The target is a putative zinc-binding protein from Colwelliaceae.

Target sequence: MKNNKPLVFSCSGCSHLATMANDIALTLDSDGIAEMSCISWLMAASDEKIKAKCLGRKVILIEGCGDSCSQDCLIKAGVNIDAHFNISDLGFIARSASDGSLQENSIAMAHVYAELSRLGLSTT

Starting minibinder sequence: SPLDRIAFALKRPYYKITYILMEIKDISPRERREYQALHKTLEIILEPIMKILRRWREEARRRYGN

Predicted complex (target, then binder):
């Protein structure tokens, strides 16, 4: 059932690492593995609406840097995170936005997909 | 933004081949080599285009605060 799909959130930062996180979330949504949702909606919605949206659903968070501000938003909203990925943990060195690499994107995406499969959160 | 949508649409075939190479277990060694070659070809083509689009996004952000 589509309503049982995991929810995925990504940070909306401005670094190339945040862009990588957002690309992964968009790809999960486009592939039908998860439903991408918006942190700004979460910050505006009532607690009751947030609980209703997350009820019975696993939650994936993909962040681009170590600030964990998106994690704080989810925790303040009472949302339990079932899989948390921080792209900076993969050993990428932060670079200017103009220096992004498709090879780094592929590595990060493969890592997220492998971990989601290991956790039983994706069906390939 | 329109630039973000264009950038993702251009990258999507590259990401789909990434998925095939990493998650599809039933491809033959011949098929894997063909997908690896296509993956590299797309990477070579897309990387300069992505640099241009990132420049345009940064310029738009400075001008319009996006």
């Amino acid at each position: 059932m589509k309503n049982n799909k995991p929810l995925v959130f990504s940070c909306s930062g401005c670094s190339h690492l945040a862009t990588m996180a957002n690309d992964i979330a968009l790809t999960l949504d486009s592939d039908g593995i998860a439903e991408m949702s918006c942190i700004s909606w979460l910050m505006a919605a009532s607690d009751e609406k947030i609980k209703a949206k997350c009820l019975g659903r696993k939650v994936i968070l993909i962040e681009g840097c170590g600030d964990s501000c998106s994690q704080d938003c989810l925790i303040k909203a009472g949302v339990n995170i079932d899989a948390h990925f921080n792209i900076s943990d993969l050993g990428f060195i932060a670079r200017s936005a103009s220096d992004g690499s498709l090879q780094e994107n592929s590595i990060a995406m493969a890592h997220v997909y492998a971990e989601l499969s290991r956790l039983g959160l994706s069906t390939t | 933004s329109p630039l973000d949508r264009i950038a993702f649409a251009l990258k999507r075939p590259y990401y789909k081949i990434t998925y095939i190479l990493m998650e599809i277990k039933d491809i033959s060694p011949r098929e894997r080599r063909e997908y690896q070659a296509l993956h590299k070809t797309l990477e070579i083509i897309l990387e300069p285009i992505m640099k241009i689009l990132r420049r345009w996004r940064e310029e738009a952000r400075r001008r319009y605060g996006n």

Nothing here was measured in an experiment, and all structures and effects on binding are computational predictions.

The first round mutated lysine 16 to arginine in the binder's first helix, and computed binding went up. The starting design had no reliable placement on the target, whereas the mutant settled into one in which Arg16 formed a salt bridge with the target's Asp31. Both side chains are positive, but arginine's broad guanidinium group can meet a carboxylate in more ways, which may have helped at this stage. The mutant became the parent.

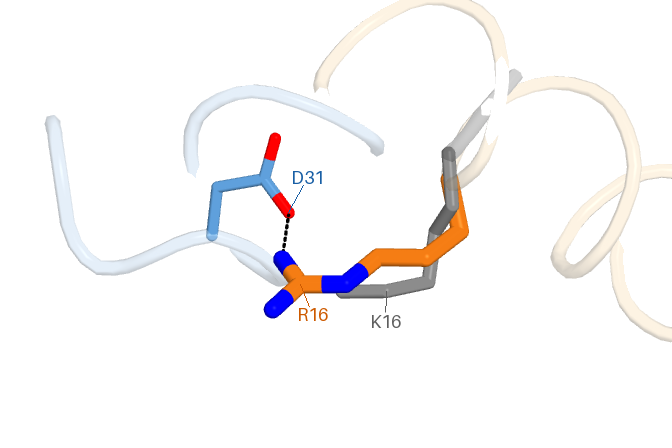
Lysine 16 to arginine beside the target's Asp31, with the old side chain in gray, the new one in orange and target residues in blue. The close-ups each come from a single predicted structure, whose polar contacts are dashed; the text follows the consensus of the predictions, so the two can differ.

Mutating glutamate 43 to leucine, in the second helix, brought computed binding down. The glutamate had rested against the target's Gln103 and hydrogen-bonded to it. Leucine cannot make that bond and presumably offered too little in exchange, since the binder no longer had a dependable pose. The parent was kept.

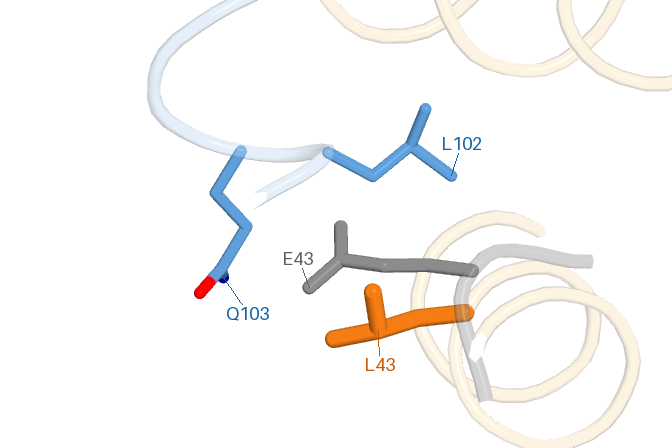
Glutamate 43 to leucine, with the target's Leu102 and Gln103.

Next came phenylalanine 8 to arginine, in the first helix, and computed binding rose sharply. Phe8 had lain against the target's Asp23 and Leu26, but Arg8 made no lasting contact, and the interface shifted elsewhere. The binder's Tyr14 gave up hydrogen bonds to the target's Ser106 and the backbone of Leu102, and packed against Ser106 instead. Its Tyr15 gained packing with Thr27 and Ser106, while its Lys11 left Leu102. The benefit therefore seems indirect: removing a bulky ring from beside an aspartate may have let the helix seat itself better. This design became the parent.

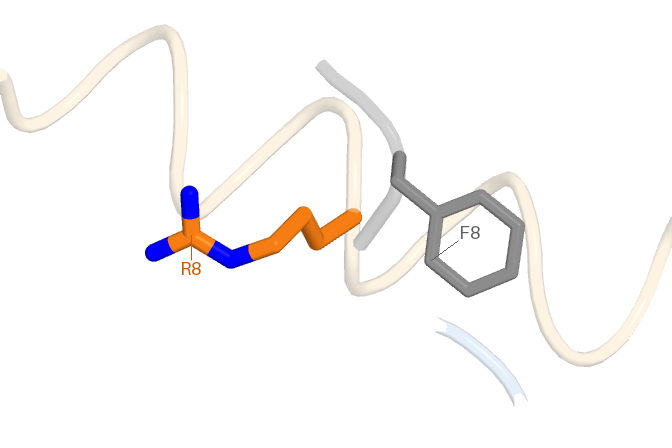
Phenylalanine 8 to arginine, with the old binder laid onto the new pose and no target residue near enough to be drawn.

With arginine 12 to tyrosine, computed binding dropped steeply. In the parent, this first-helix arginine touched the target's Ser30 and formed a salt bridge with Asp31. Tyrosine still reached Asp31, but only as a neutral ring beside a negative charge, and it did not retain Ser30. The charge pairing was probably what mattered most, and Arg12 stayed.

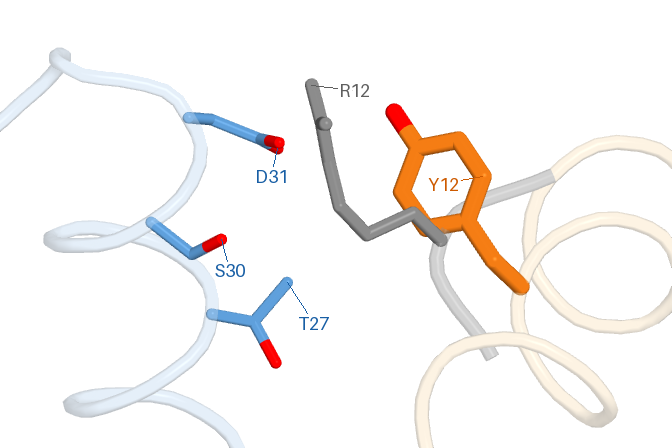
Arginine 12 to tyrosine, with the target's Thr27, Ser30 and Asp31.

The mutation of tyrosine 14 to histidine sent computed binding far down. Tyr14, in the first helix, had leaned on the target's Leu102 and Ser106. Histidine held on to Leu102 and hydrogen-bonded to Ser106, and the binder's Lys11 regained Leu102. However, the binder's Tyr15 traded its hydrogen bond and packing at the target's Asp23 for a hydrogen bond to Asp31, and its Arg12 lost Ser30. The smaller, more polar ring apparently failed to hold its neighbors in position, and the mutation was discarded.

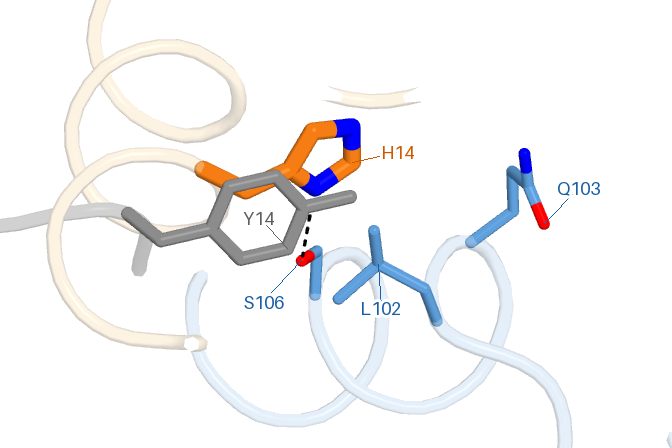
Tyrosine 14 to histidine, with the target's Leu102, Gln103 and Ser106.

Computed binding fell heavily when the following round mutated leucine 46 to phenylalanine. From the second helix, Leu46 had made a hydrophobic contact with the target's Leu102. Phenylalanine is also hydrophobic, yet it left the binder without a well-defined pose. A larger, flat ring may not have fitted the space occupied by the branched leucine. The parent stood.

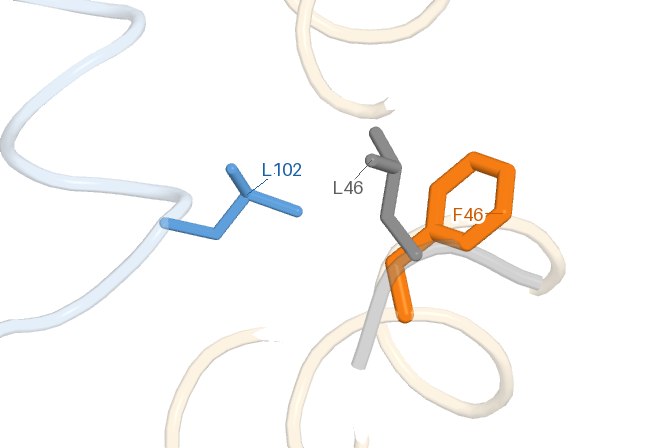
Leucine 46 to phenylalanine, with the target's Leu102.

Glutamate 43 to phenylalanine left computed binding about level. The hydrogen bond to the target's Gln103 disappeared, but the ring lay across both Leu102 and Gln103, and the binder's Lys11 also came against Leu102. That hydrogen bond thus appeared replaceable, with an aromatic face perhaps supplying the compensation that leucine had not. With no net gain, the parent retained Glu43.

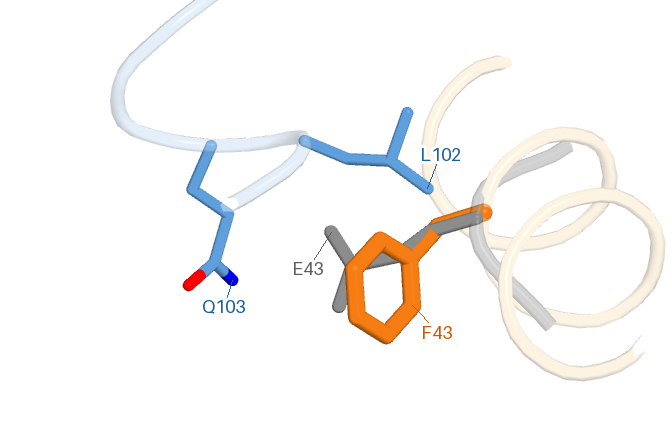
Glutamate 43 to phenylalanine, with the target's Leu102 and Gln103.

After glutamate 23 was mutated to histidine, computed binding went down. This first-helix glutamate had touched only the target's Ala114. Histidine kept that contact, reached Ala110 and hydrogen-bonded to its backbone. Farther along the helix, though, the binder's Arg12 lost the target's Ser30, Tyr15 stopped packing against Asp23, and Arg16 came away from Tyr113. The local gain seems to have been outweighed by a poorer fit of the helix as a whole, and it was not carried forward.

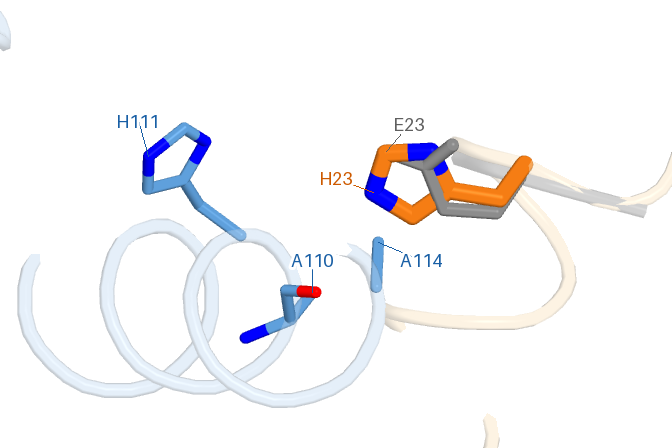
Glutamate 23 to histidine, with the target's Ala110, His111 and Ala114.

At the same position, glutamate 23 to tyrosine raised computed binding. The ring extended the original contact with the target's Ala114 to Ala110 and His111, with no accompanying losses elsewhere. Alanines leave a shallow, nonpolar patch on a helix, which a broad aromatic side chain can cover better than a carboxylate. Given the histidine result, the advantage probably lay in covering this patch without disturbing the other contacts. The Tyr23 design became the parent.

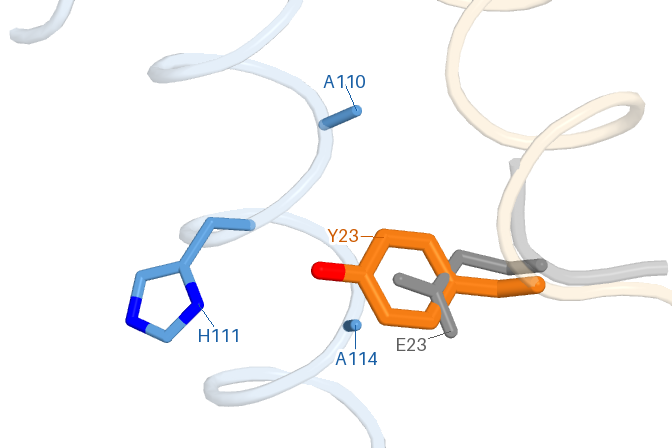
Glutamate 23 to tyrosine, with the target's Ala110, His111 and Ala114.

A large fall in computed binding followed the mutation of tyrosine 15 to serine. Tyr15 had reached from the first helix to the target's Asp23, Thr27, Asn105, Ser106 and Met109, and had hydrogen-bonded to Asp23. Serine kept only Ser106 and Met109. The binder's Arg12 and Arg16 also lost their packing with Ser30 and Tyr113, respectively, although its Thr18 picked up Ile107. Serine has a hydroxyl too, but it evidently lacked the length and bulk to bridge these separate stretches of the target. Tyr15 was retained.

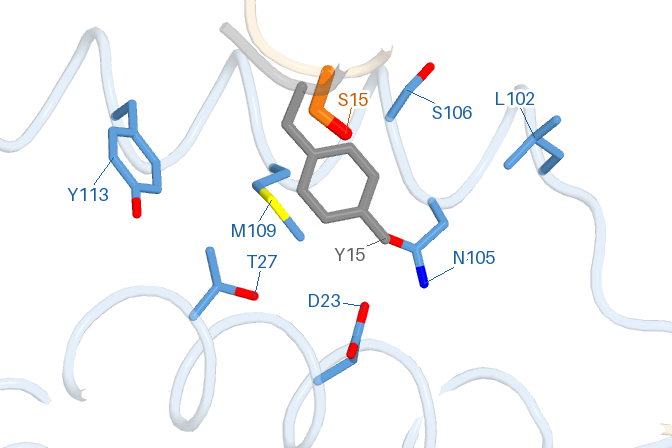
Tyrosine 15 to serine, with the target's Asp23, Thr27, Leu102, Asn105, Ser106, Met109 and Tyr113.

Threonine 18 to isoleucine drove computed binding sharply down. Thr18, in the first helix, had sat against the target's Ser106 and Ala110 and hydrogen-bonded to Ser106. With isoleucine, no trustworthy pose remained. Both residues branch at the beta carbon, but isoleucine is larger and has no hydroxyl, so crowding, the missing bond or both could have been responsible. The parent remained as it was.

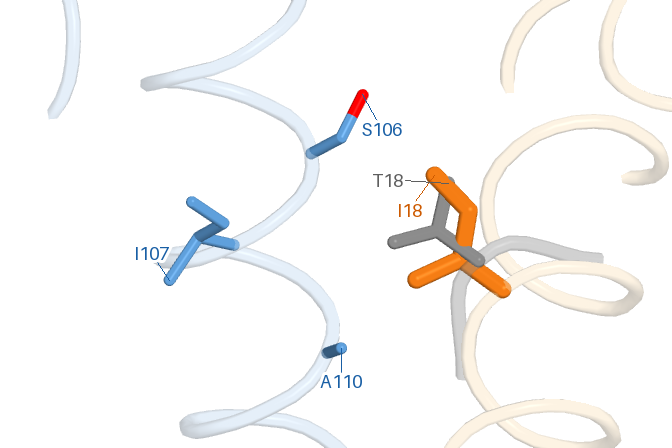
Threonine 18 to isoleucine, with the target's Ser106, Ile107 and Ala110.

Reversing the first mutation, arginine 16 to lysine, made little difference to computed binding. In this parent, Arg16 lay against the target's Tyr113, and the salt bridge to Asp31 belonged to the binder's Arg12. Lysine preserved the Tyr113 contact and added Thr124, while the binder's Arg8 came to touch Leu26. Either long, positive side chain could apparently serve here, suggesting that arginine's early advantage had depended on the starting context. Arg16 stayed in the parent.

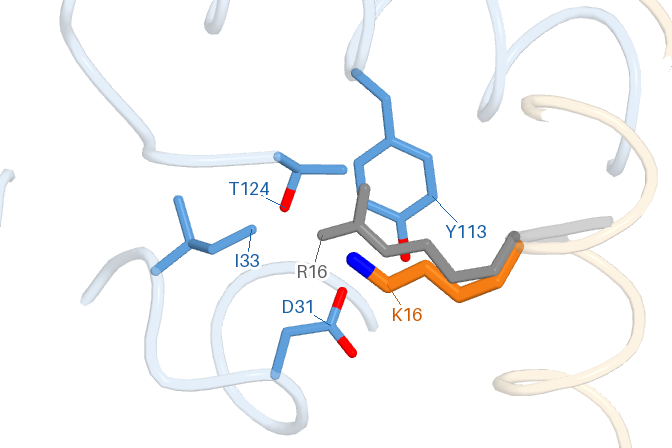
Arginine 16 to lysine, with the target's Asp31, Ile33, Tyr113 and Thr124.

Computed binding held roughly steady with arginine 54 to lysine, in the second helix. Arg54 had only grazed Asp99 and Gly100 in a target loop, and lysine settled against Asp99 without forming a salt bridge. Exchanging one positive residue for another at the rim of the interface probably changed little that mattered, and the mutation was not adopted.

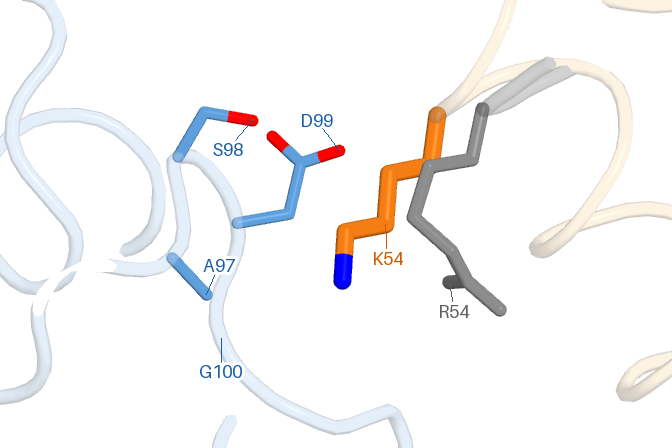
Arginine 54 to lysine, with the target's Ala97, Ser98, Asp99 and Gly100.

When tyrosine 14 was mutated to methionine, computed binding went down by a wide margin. Methionine maintained contact with the target's Leu102 but not with Ser106. Hydrogen bonds were lost around it as well, from the binder's Thr18 to Ser106 and from its Glu43 and Glu47 to Gln103. As with histidine, touching Leu102 was not enough, which suggested that the tyrosine ring also supported the geometry of surrounding contacts. The parent kept Tyr14.

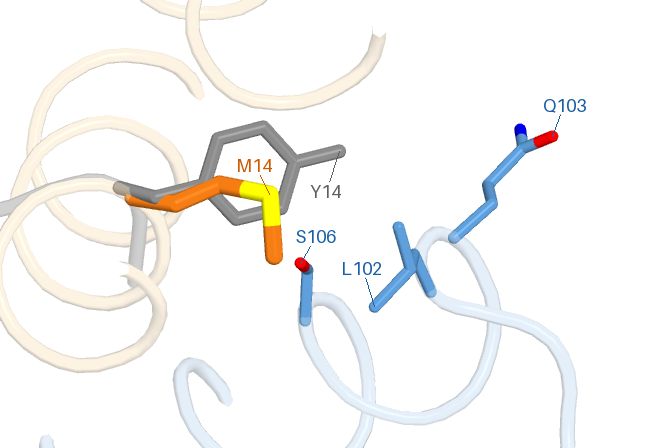
Tyrosine 14 to methionine, with the target's Leu102, Gln103 and Ser106.

Mutating lysine 11 to glutamine lowered computed binding greatly. Lys11, in the first helix, had formed a salt bridge with the target's Asp23, whereas the shorter, neutral glutamine found no stable partner. The binder's Tyr15 also lost its packing against Asp23, Arg12 left Ser30 and Arg16 left Tyr113, with only a contact between Thr18 and the target's Ile107 gained in return. The salt bridge probably helped to anchor this end of the helix, and the lysine was kept.

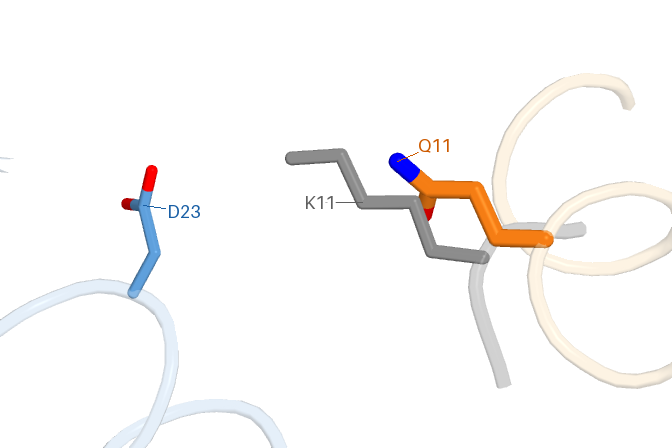
Lysine 11 to glutamine, with the target's Asp23.

Tyrosine 14 to serine produced a steep decline in computed binding. The ring that had covered the target's Leu102 and Ser106 was gone, and the binder could no longer be placed with confidence. Together with histidine and methionine, this result implied that polarity or hydrophobicity alone could not stand in for the size and shape of tyrosine. The parent was unchanged.

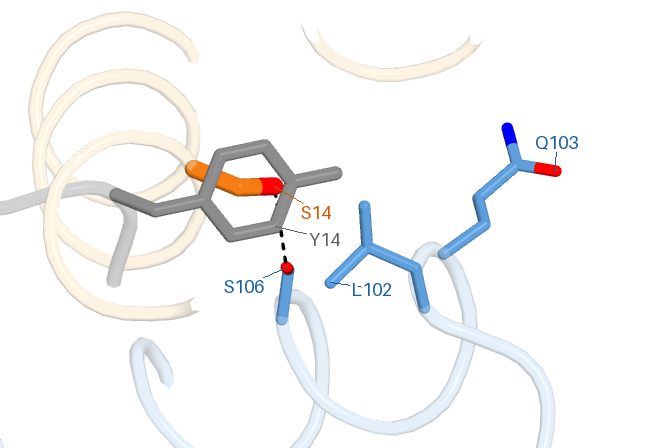
Tyrosine 14 to serine, with the target's Leu102, Gln103 and Ser106.

The best design overall carried lysine 16 to arginine, phenylalanine 8 to arginine and glutamate 23 to tyrosine. Its computed binding was far above that of the start, and its interface was confidently predicted.

Final minibinder sequence: SPLDRIARALKRPYYRITYILMYIKDISPRERREYQALHKTLEIILEPIMKILRRWREEARRRYGN

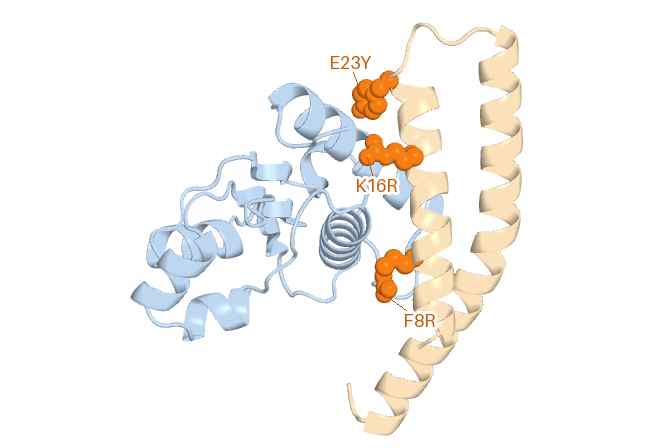
The whole final complex, with the target in pale blue, the binder in pale orange and the side chains that differ from the start as orange spheres.

Against this target, the predictions favored an interface carried mainly by the binder's first helix. At one end, they favored positive side chains, with Lys11 paired to the target's Asp23 and Arg12 to Asp31. In the middle, they favored large aromatic rings, with Tyr14 over the target's Leu102 and Ser106 and Tyr15 spanning from Asp23 and Thr27 to Met109, alongside a small, hydroxyl-bearing Thr18 at Ser106. At the other end, they favored Tyr23 over the target's Ala110, His111 and Ala114. The binder's Tyr19 and Met22 added packing nearby, at Tyr113 and Ile107 respectively, but were never varied.

On the second helix, the predictions favored Leu46 against the target's Leu102, with Glu43 and the untested Glu47 hydrogen-bonded to Gln103. Binder position 43 also tolerated phenylalanine, and positions 16 and 54 accepted either lysine or arginine in the developed interface. The choices to avoid, as computed, were neutral replacements at 11 and 12, smaller side chains at 14 and 15, bulkier hydrophobic ones at 18 and 46, histidine at 23, leucine at 43, and phenylalanine at 8, where an arginine with no steady target contact did much better.